Editing a nanobody against a CheY-like receiver from Microcella

The target is a response regulator containing a CheY-like receiver, from Microcella, and its sequence may cover just one domain: MAAPDRPATVVVADDDDLVRTVLRMALSSMSLTVREAADSRALAAAVDDGAVDLTILDISIPGPGLAANVALVREAAPDARILILSGDTEVPASEAPLIDDFARKPIDLDELRSRVSHLLGTPSASTP

The starting nanobody, numbered sequentially along the chain rather than by an antibody scheme: DVQLVESGGGLVHPGGSLRLSCAASGRTSSSLVTGWFRQAPGKDREFVAAIDGYGISAYYADSVQGRFTISRDNDKNSVYLQMNSLKPEDTAVYYCAAKLNFRGYNEPEKYDYWGRGTQVTVSS

Computed backbone of the complex, before any changes:
């Protein structure tokens, strides 16, 4: 069910206040509604608070771990995309099929915008 | 606008090793996921291994886990598949492929760019 006549809603889940601020600023040019979460409990609340199109999830956010956080998002927002932020931590093979993309920290903001735009836009437009 | 060229295939005895290379050319604004797939005669193309565009995470089919290693060299814009302890059942044409998003890294139909393939034959 697509709703192209409203801004997409993105949850930004990272315990680092500076990272969340940088991500909000990077996304501000994209006409998005942004919700923030600093831990897994706030993540659960943010994904329950209405429609969510994308969750940007720090792999190390405080709480029960990646598998539980991915399951939490999938249960509350089964159609939402999941983009993992990671420094050096690999996504385990058990979780890899359940996520849509990931980006490396420190954050390349042009790369992040490109990945977010792709996840929220028309995915088949990647061909020449 | 992305072209992939495989190399390194050949004939090897069981227990031997080969290293496949996948050289990418062309322009992209994002780091691409790269996967290796293989197709034996009369079979469907199957997943072998994949590596994310940053080289942080690598994934393998169960049949090759522990024997094959995928790696990335950003300076040469290349991805490699080191194949050790080769078995006759590893005989196939090996293809490299690339896509933007991580999802579907093990699904050949989700890949946007494909090489022409390189033959690997494991035979006594």
């Amino acid at each position: 069910m697509a709703a192209p006549d409203r801004p997409a809603t993105v949850v930004v889940a990272d315990d680092d206040d500076l990272v969340r601020t940088v991500l909000r600023m990077a996304l501000s040019s994209m006409s998005l509604t942004v919700r923030e979460a600093a831990d897994s409990r706030a993540l659960a609340a943010a994904v329950d608070d209405g429609a969510v199109d994308l969750t940007i999830l720090d792999i190390s956010i405080p709480g029960p771990g990646l598998a539980a956080n991915v399951a939490l998002v999938r249960e509350a927002a089964p159609d939402a995309r999941i983009l993992i932020l990671s420094g050096d931590t690999e996504v385990p093979a058990s979780e890899a099929p359940l996520i849509d993309d990931f980006a490396r920290k420190p954050i390349d903001l042009d790369e992040l915008r490109s990945r977010v735009s792709h996840l929220l836009g028309t995915p088949s437009a990647s061909t020449p | 606008d992305v072209q992939l060229v495989e190399s390194g295939g050949g004939l090897v005895h069981p227990g031997g090793s080969l290293r496949l290379s996948c050289a990418a050319s062309g322009r992209t604004s994002s780091s691409l996921v790269t996967g290796w797939f293989r197709q034996a005669p009369g079979k469907d193309r199957e997943f072998v291994a994949a590596i994310d565009g940053y080289g942080i995470s690598a994934y393998y089919a169960d049949s090759v886990q522990g024997r094959f290693t995928i790696s990335r060299d950003n300076d040469k814009n290349s991805v490699y598949l080191q194949m050790n302890s080769l078995k006759p059942e590893d005989t196939a044409v090996y293809y490299c492929a690339a896509k933007l998003n991580f999802r579907g890294y093990n699904e050949p139909e989700k890949y946007d760019y494909w090489g022409r393939g390189t033959q690997v034959t494991v035979s006594s």

All structures and binding effects described here come from a computer model and its rating of the interface, not from measurement.

1. What happens when the binder's Tyr54 goes to Phe and Leu100 to Val? The variant is a poorer predicted binder, with no reliable placement on the target. In CDR2, Tyr54 lies against target Phe102, Ala103, Arg104 and Arg115 and hydrogen-bonds to Glu111 and Arg115. In CDR3, Leu100 rests on target His118. Losing the tyrosine hydroxyl may matter, but the edits cannot be separated. The starting design remains the baseline.

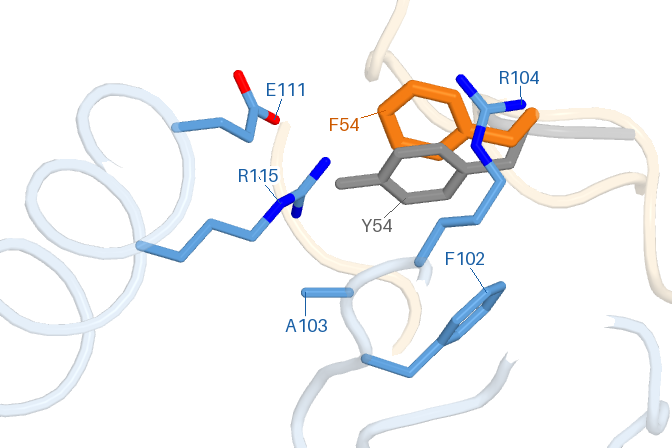
Tyr54 to Phe, overlaid on the baseline pose near target Phe102, Glu111 and Arg115, with the old side chain gray, the new one orange and target residues blue. Dashes in these pictures mark polar contacts in a single prediction; the text follows the consensus of the predictions, so the two can differ.

2. How does the binder fare with Tyr54 to Thr and Phe102 to Leu? This step is expected to reduce affinity sharply. The binder's Phe102, in CDR3, sits against target Ala96, Ile99, Asp101 and Phe102, and its backbone pairs with target Asp100. Both edits swap a broad ring for a smaller side chain, which may leave too little contact to hold the complex together. No trustworthy pose emerges, and the baseline stands.

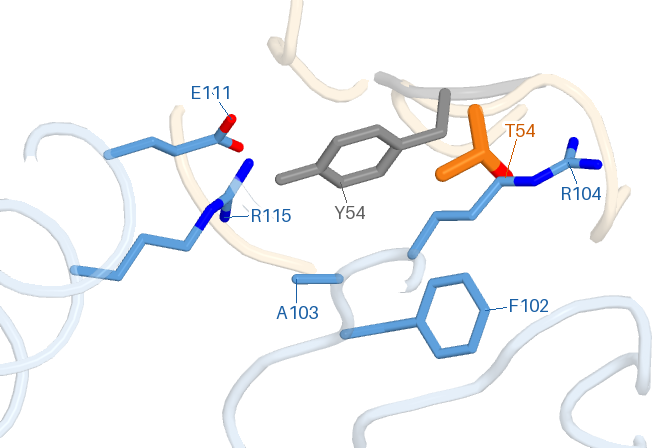
Tyr54 to Thr beside target Phe102, Arg104, Glu111 and Arg115.

3. What about Ser57 to Leu, Asn101 to Thr and Gly104 to His? The modelled interface improves, and the binder shifts position. Residue 57 in CDR2 trades a hydrogen bond to the target's Val91 backbone for nonpolar contact with target Phe102. In CDR3, where Asn101 only grazed the target, Thr101 meets its Arg81 and Asp100 and hydrogen-bonds to the latter. His104 adds a backbone-to-backbone bond with target Pro97, where glycine had no lasting contact. The binder's Asp52 and Tyr54 leave target Phe102, while its Leu100 gains a backbone bond to target His118. Better anchoring of CDR3 may explain the gain, though no single edit can claim it. All three enter the baseline.

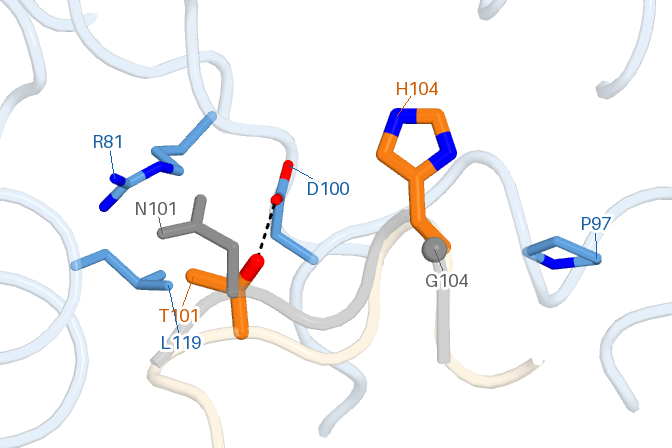
Asn101 to Thr and Gly104 to His near target Arg81, Pro97 and Asp100, with the earlier binder overlaid on the variant's pose.

4. What follows from Tyr54 to Gln together with Thr101 to Ile? The pair is strongly disfavored by the calculation and is dropped. In the shifted pose, Tyr54 leans on target Arg115, and glutamine has no ring to offer there. Isoleucine, meanwhile, cannot make threonine's side-chain hydrogen bond to target Asp100. Either loss could contribute, and the model finds no convincing complex.

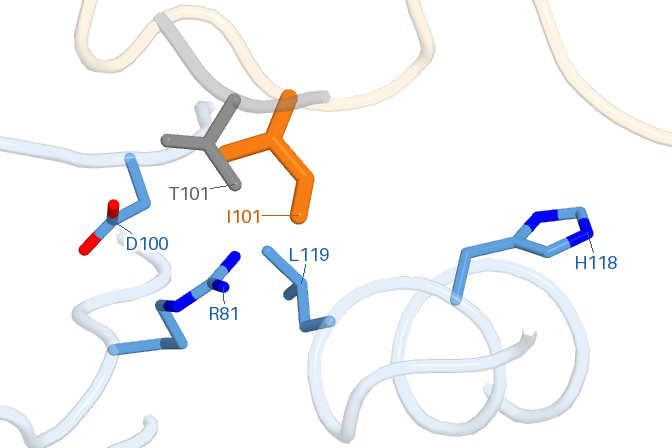
Thr101 to Ile near target Arg81, Asp100, His118 and Leu119.

5. How do the edits Tyr54 to His and Phe102 to Ile compare with the baseline? They are far inferior by the score and are set aside. Histidine offers target Arg115 a smaller, more polar ring. Isoleucine is hydrophobic but branched, and may not fit where the binder's flat Phe102 lies against target Ala96 and Asp100. With the variant's placement uncertain, these reasons remain guesses.

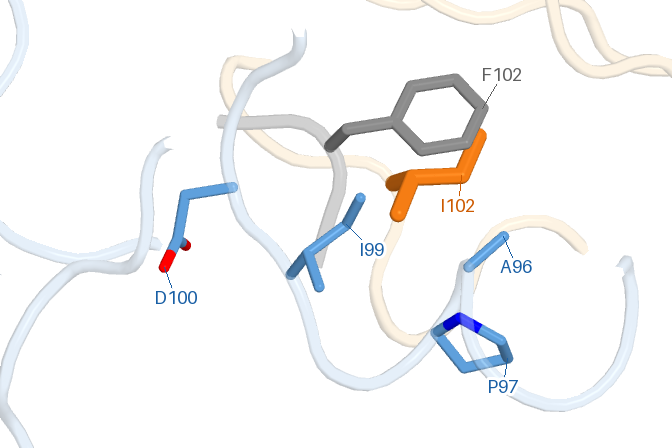
The binder's Phe102 to Ile beside target Ala96, Pro97, Ile99 and Asp100.

6. What comes of Ser31 to Asp with Phe102 to Gly? The result is a much poorer predicted binder that the model cannot dock reliably, so neither edit stays. Ser31, in CDR1, only brushes target His118. Glycine at 102 removes the whole ring from target Ala96 and Asp100 and may loosen the backbone that pairs with Asp100. That seems the likelier cause, although the added charge at 31 cannot be ruled out.

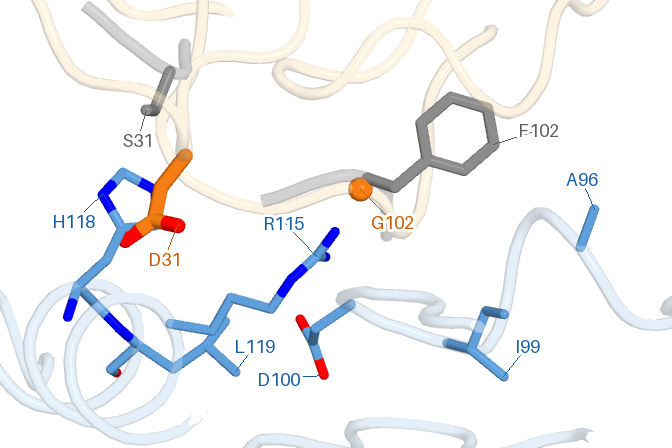
The binder's Phe102 to Gly and Ser31 to Asp, overlaid on the baseline pose near target Ala96, Asp100, Arg115 and His118.

7. What does Arg103 to Asp do on its own? The modelled interface deteriorates badly, and the edit is discarded. This CDR3 arginine stretches along target Arg74, Leu98 and Asp100, hydrogen-bonds to the backbone of Pro78, and pairs its own backbone with Ile99. Its closeness to the positive Arg74 might make an acid look attractive, yet the variant has no dependable pose. Aspartate probably lacks the reach and the hydrogen-bond donors, and it may be repelled by target Asp100.

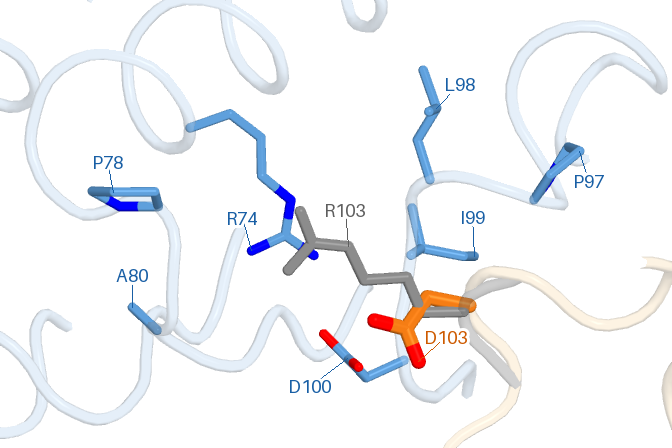
Arg103 to Asp, overlaid on the baseline pose among target Arg74, Pro78, Leu98, Ile99 and Asp100.

8. Where do Ser31 to Asn, Tyr54 to Phe and Arg103 to Ser lead? Together they are expected to reduce affinity greatly, and the baseline is unchanged. Residue 31 has little contact to lose, and phenylalanine preserves a ring for target Arg115. Serine, however, is too short to reproduce arginine's contacts with target Arg74, Pro78 and Leu98. That makes it the main suspect, though an unresolved complex with three edits cannot confirm this.

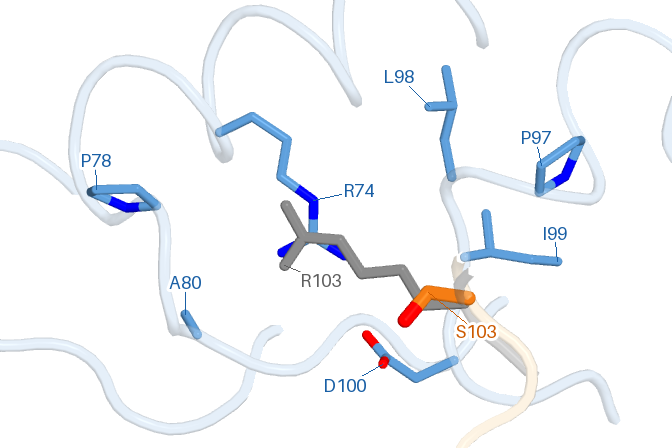
Arg103 to Ser, overlaid on the baseline pose near target Arg74, Pro78, Leu98 and Asp100.

9. What if three neighbors change at once, Thr101 to Tyr, Phe102 to Met and Arg103 to Glu? The calculation heavily disfavors the combination, which is not kept. All three original residues touch target Asp100. The edits put a bulky ring in place of a small hydrogen-bonding group, a flexible chain in place of a ring, and an acid close to that aspartate. Any of these could explain why the binder no longer settles on the target.

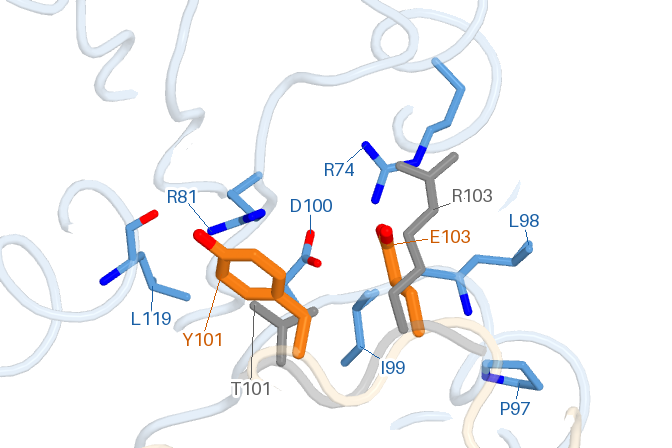
Arg103 to Glu and Thr101 to Tyr, overlaid on the baseline pose near target Arg74, Arg81, Leu98 and Asp100.

10. How does CDR3 respond to Thr101 to Pro and His104 to Glu? This step is far inferior by the score, gives no credible pose and is dropped. Proline removes the hydroxyl available to target Asp100 and restricts the loop's shape. His104 bonds to target Pro97 through its backbone, which glutamate could also do in principle, so any harm there might come from charge or loop geometry.

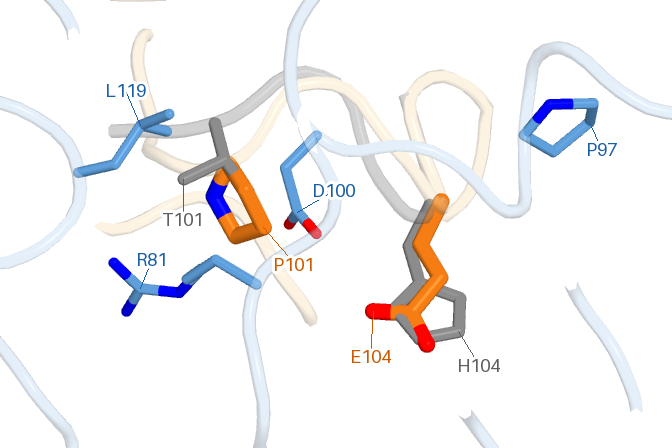
Thr101 to Pro and His104 to Glu, overlaid on the baseline pose near target Arg81, Pro97 and Asp100.

11. What is the effect of Tyr54 to Arg with Tyr59 to Trp? Predicted binding is much poorer, so the baseline holds. Arginine at 54 would bring a positive charge up to target Arg115. Tyr59, also in CDR2, hydrogen-bonds to the backbone of target Val91 and covers Ala93 and Ala96, where tryptophan may be too large. Repulsion and crowding are both plausible, but the model offers no firm structure to check.

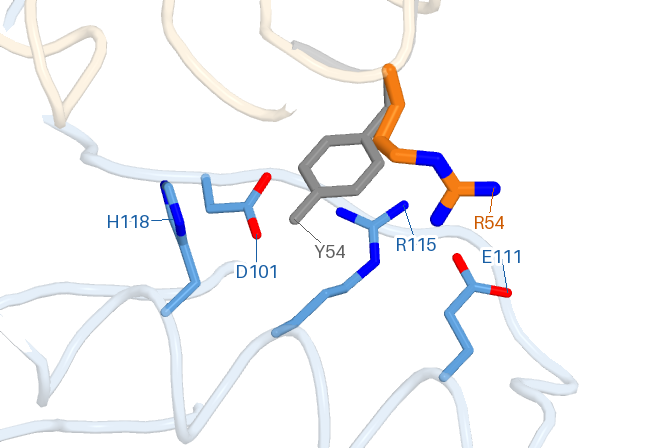
Tyr54 to Arg, overlaid on the baseline pose near target Asp101, Glu111, Arg115 and His118.

12. What does the single edit Ile56 to Glu bring? It is expected to enhance affinity and joins the baseline. This CDR2 residue touches target Phe102 both before and after, so the contacts do not explain the gain. An acid might benefit from the target's nearby Arg104 and Arg115, but no salt bridge appears in the model.

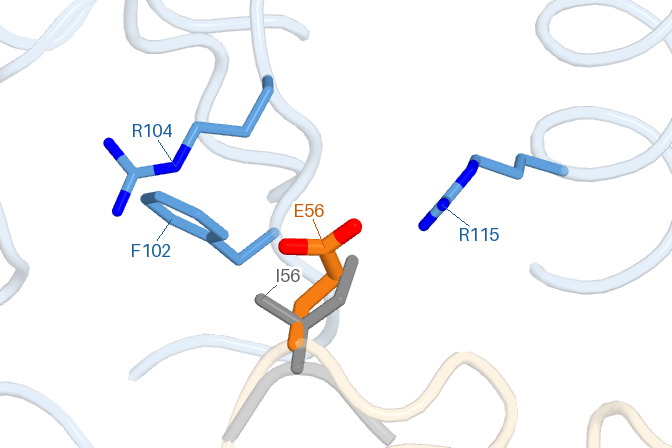
Ile56 to Glu near target Phe102, Arg104 and Arg115.

13. How do the edits Tyr59 to Phe and Leu100 to Gly turn out? The pair is superior by the score, and both are carried forward. Phe59 gives up the hydrogen bond to target Val91, keeps Ala93 and Ala96, and adds Pro92, while the binder's Leu57 now reaches Val91. Gly100 loses leucine's side-chain contact with target His118 but retains the backbone bond. A snugger nonpolar fit for CDR2 may be responsible, though the freedom glycine gives CDR3 could also help.

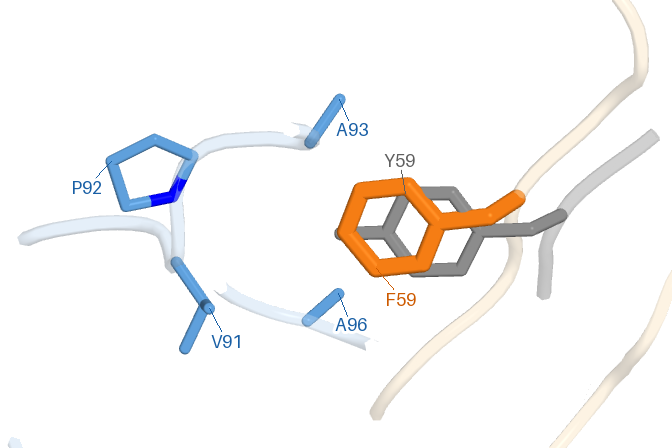
Tyr59 to Phe beside target Val91, Pro92, Ala93 and Ala96.

14. What happens with the binder's Phe102 to His and Arg103 to Glu? The modelled interface deteriorates severely, and both edits are left behind. Histidine puts a polar ring by target Ala96, and glutamate replaces arginine's donor groups with a negative charge near target Asp100. No clear binding arrangement survives. This agrees with the earlier acids at 103, but it does not isolate the effect of histidine.

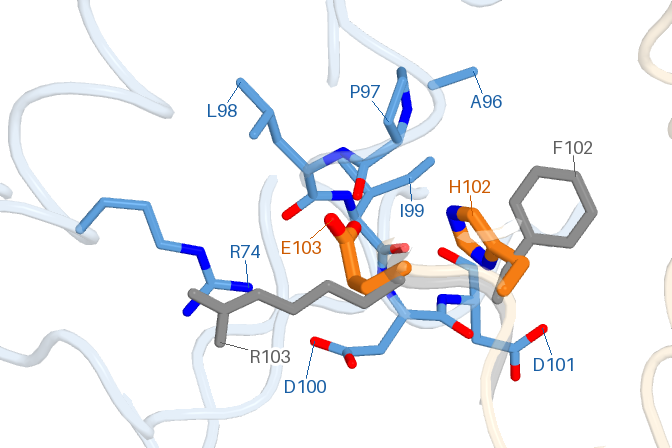
The binder's Arg103 to Glu and Phe102 to His, overlaid on the baseline pose near target Arg74, Ala96, Leu98 and Asp100.

15. Does Asn106 to Gly make a difference? Predicted binding is essentially unchanged, and the baseline keeps its asparagine. This CDR3 residue only skims target Pro97, and glycine makes no persistent contact. The side chain apparently contributes little at this edge of the interface.

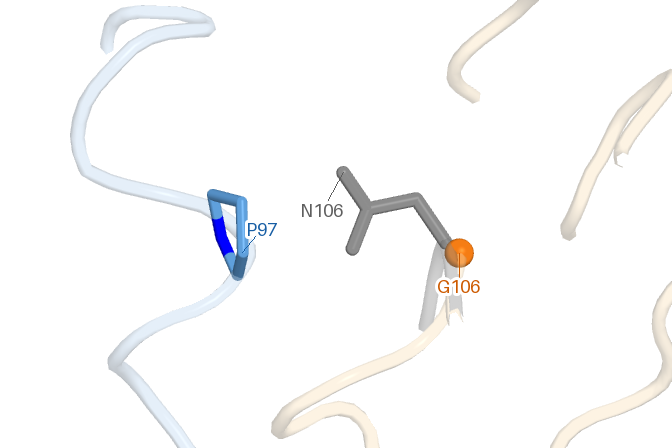
Asn106 to Gly near target Pro97.

16. What does Thr101 to Ile do alone? It is disfavored by the calculation and is not adopted. Isoleucine still meets target Arg81 and Asp100 and also reaches Thr122, but the hydrogen bond to Asp100 disappears. The binder's Arg103 moves off target Arg74 toward Ala80 and Arg81 and forms a salt bridge with Asp100, while its Phe59 loses target Pro92. Threonine's hydroxyl seems to be worth more than the new contacts. The decline is milder than in step 4, which hints that the edit at 54 added harm there, although the baseline has since changed.

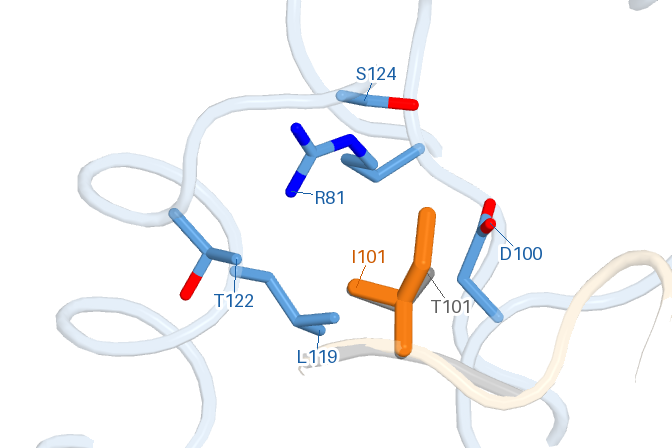
Thr101 to Ile near target Arg81, Asp100, Leu119 and Thr122.

17. And Leu57 to Gly? This edit is expected to reduce affinity, so leucine stays. Leu57 spans target Val91 and Phe102, whereas glycine hardly reaches even the latter. The binder's Asp52 and Phe102 pick up contact with target Phe102, but its Phe59 slips off target Pro92. The result suggests that this nonpolar patch needs a hydrophobic side chain to cover it.

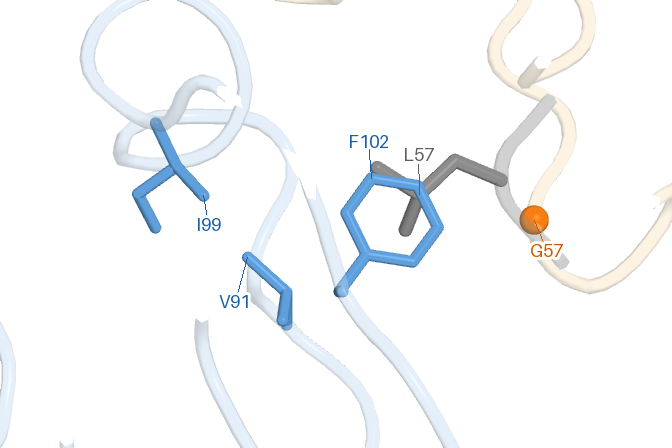
Leu57 to Gly beside target Val91, Ile99 and Phe102.

18. What comes of Arg103 to Asn with Tyr113 to Pro? The variant is inferior by the score and is not kept, though it still docks. Asn103 preserves the backbone pairing with target Ile99 and hydrogen-bonds to Asp100, but loses Arg74, Pro78 and Leu98. A neutral hydrogen-bond donor thus seems to do part of arginine's job. Residue 113, in CDR3, has no regular target contact in either form, although proline could affect the loop indirectly.

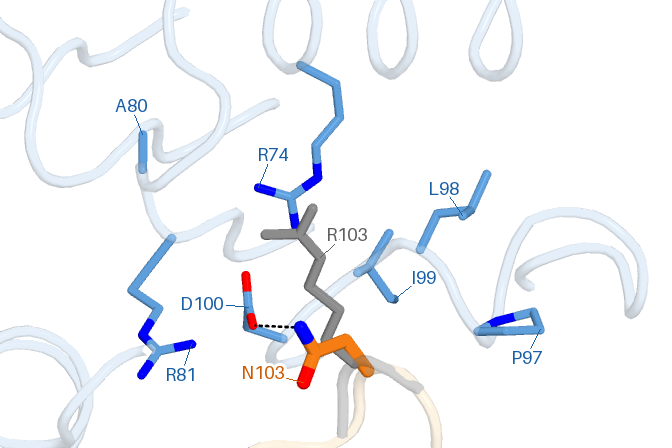
Arg103 to Asn among target Arg74, Leu98, Ile99 and Asp100.

The best design is the one from step 13, a far better predicted binder than the start, with a confidently modelled interface. It carries Ile56 to Glu, Ser57 to Leu, Tyr59 to Phe, Leu100 to Gly, Asn101 to Thr and Gly104 to His.

Its sequence is: DVQLVESGGGLVHPGGSLRLSCAASGRTSSSLVTGWFRQAPGKDREFVAAIDGYGELAFYADSVQGRFTISRDNDKNSVYLQMNSLKPEDTAVYYCAAKGTFRHYNEPEKYDYWGRGTQVTVSS

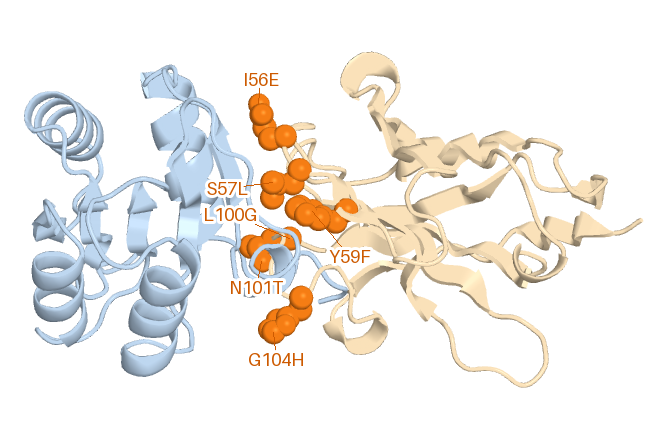
The whole final complex, with the target pale blue, the binder pale orange and the side chains that differ from the start as orange spheres.

The predictions favor a CDR3 that runs along target residues 96 to 100, with backbone bonds from binder positions 102, 103 and 104 to target Asp100, Ile99 and Pro97. At binder position 101 they favor a small hydroxyl side chain that bonds to target Asp100, and at 103 a long hydrogen-bond donor, arginine, that reaches target Pro78 and Leu98. The binder's Phe102 and Tyr105 supply rings against target Ala96. Glycine suffices at binder position 100, whose backbone holds target His118, and the side chain at 106 matters little.

In CDR2, the predictions favor nonpolar Leu57 and Phe59 over target Val91, Pro92, Ala93, Ala96 and Phe102, along with glutamate at 56 and Tyr54 against target Arg115. They argue against an acid or a short side chain at binder position 103, losing the hydroxyl at 101, and stripping the side chain from 57. Every variant that replaced the binder's Tyr54 or Phe102 also fared worse, so keeping both is the cautious choice, although neither was ever edited alone.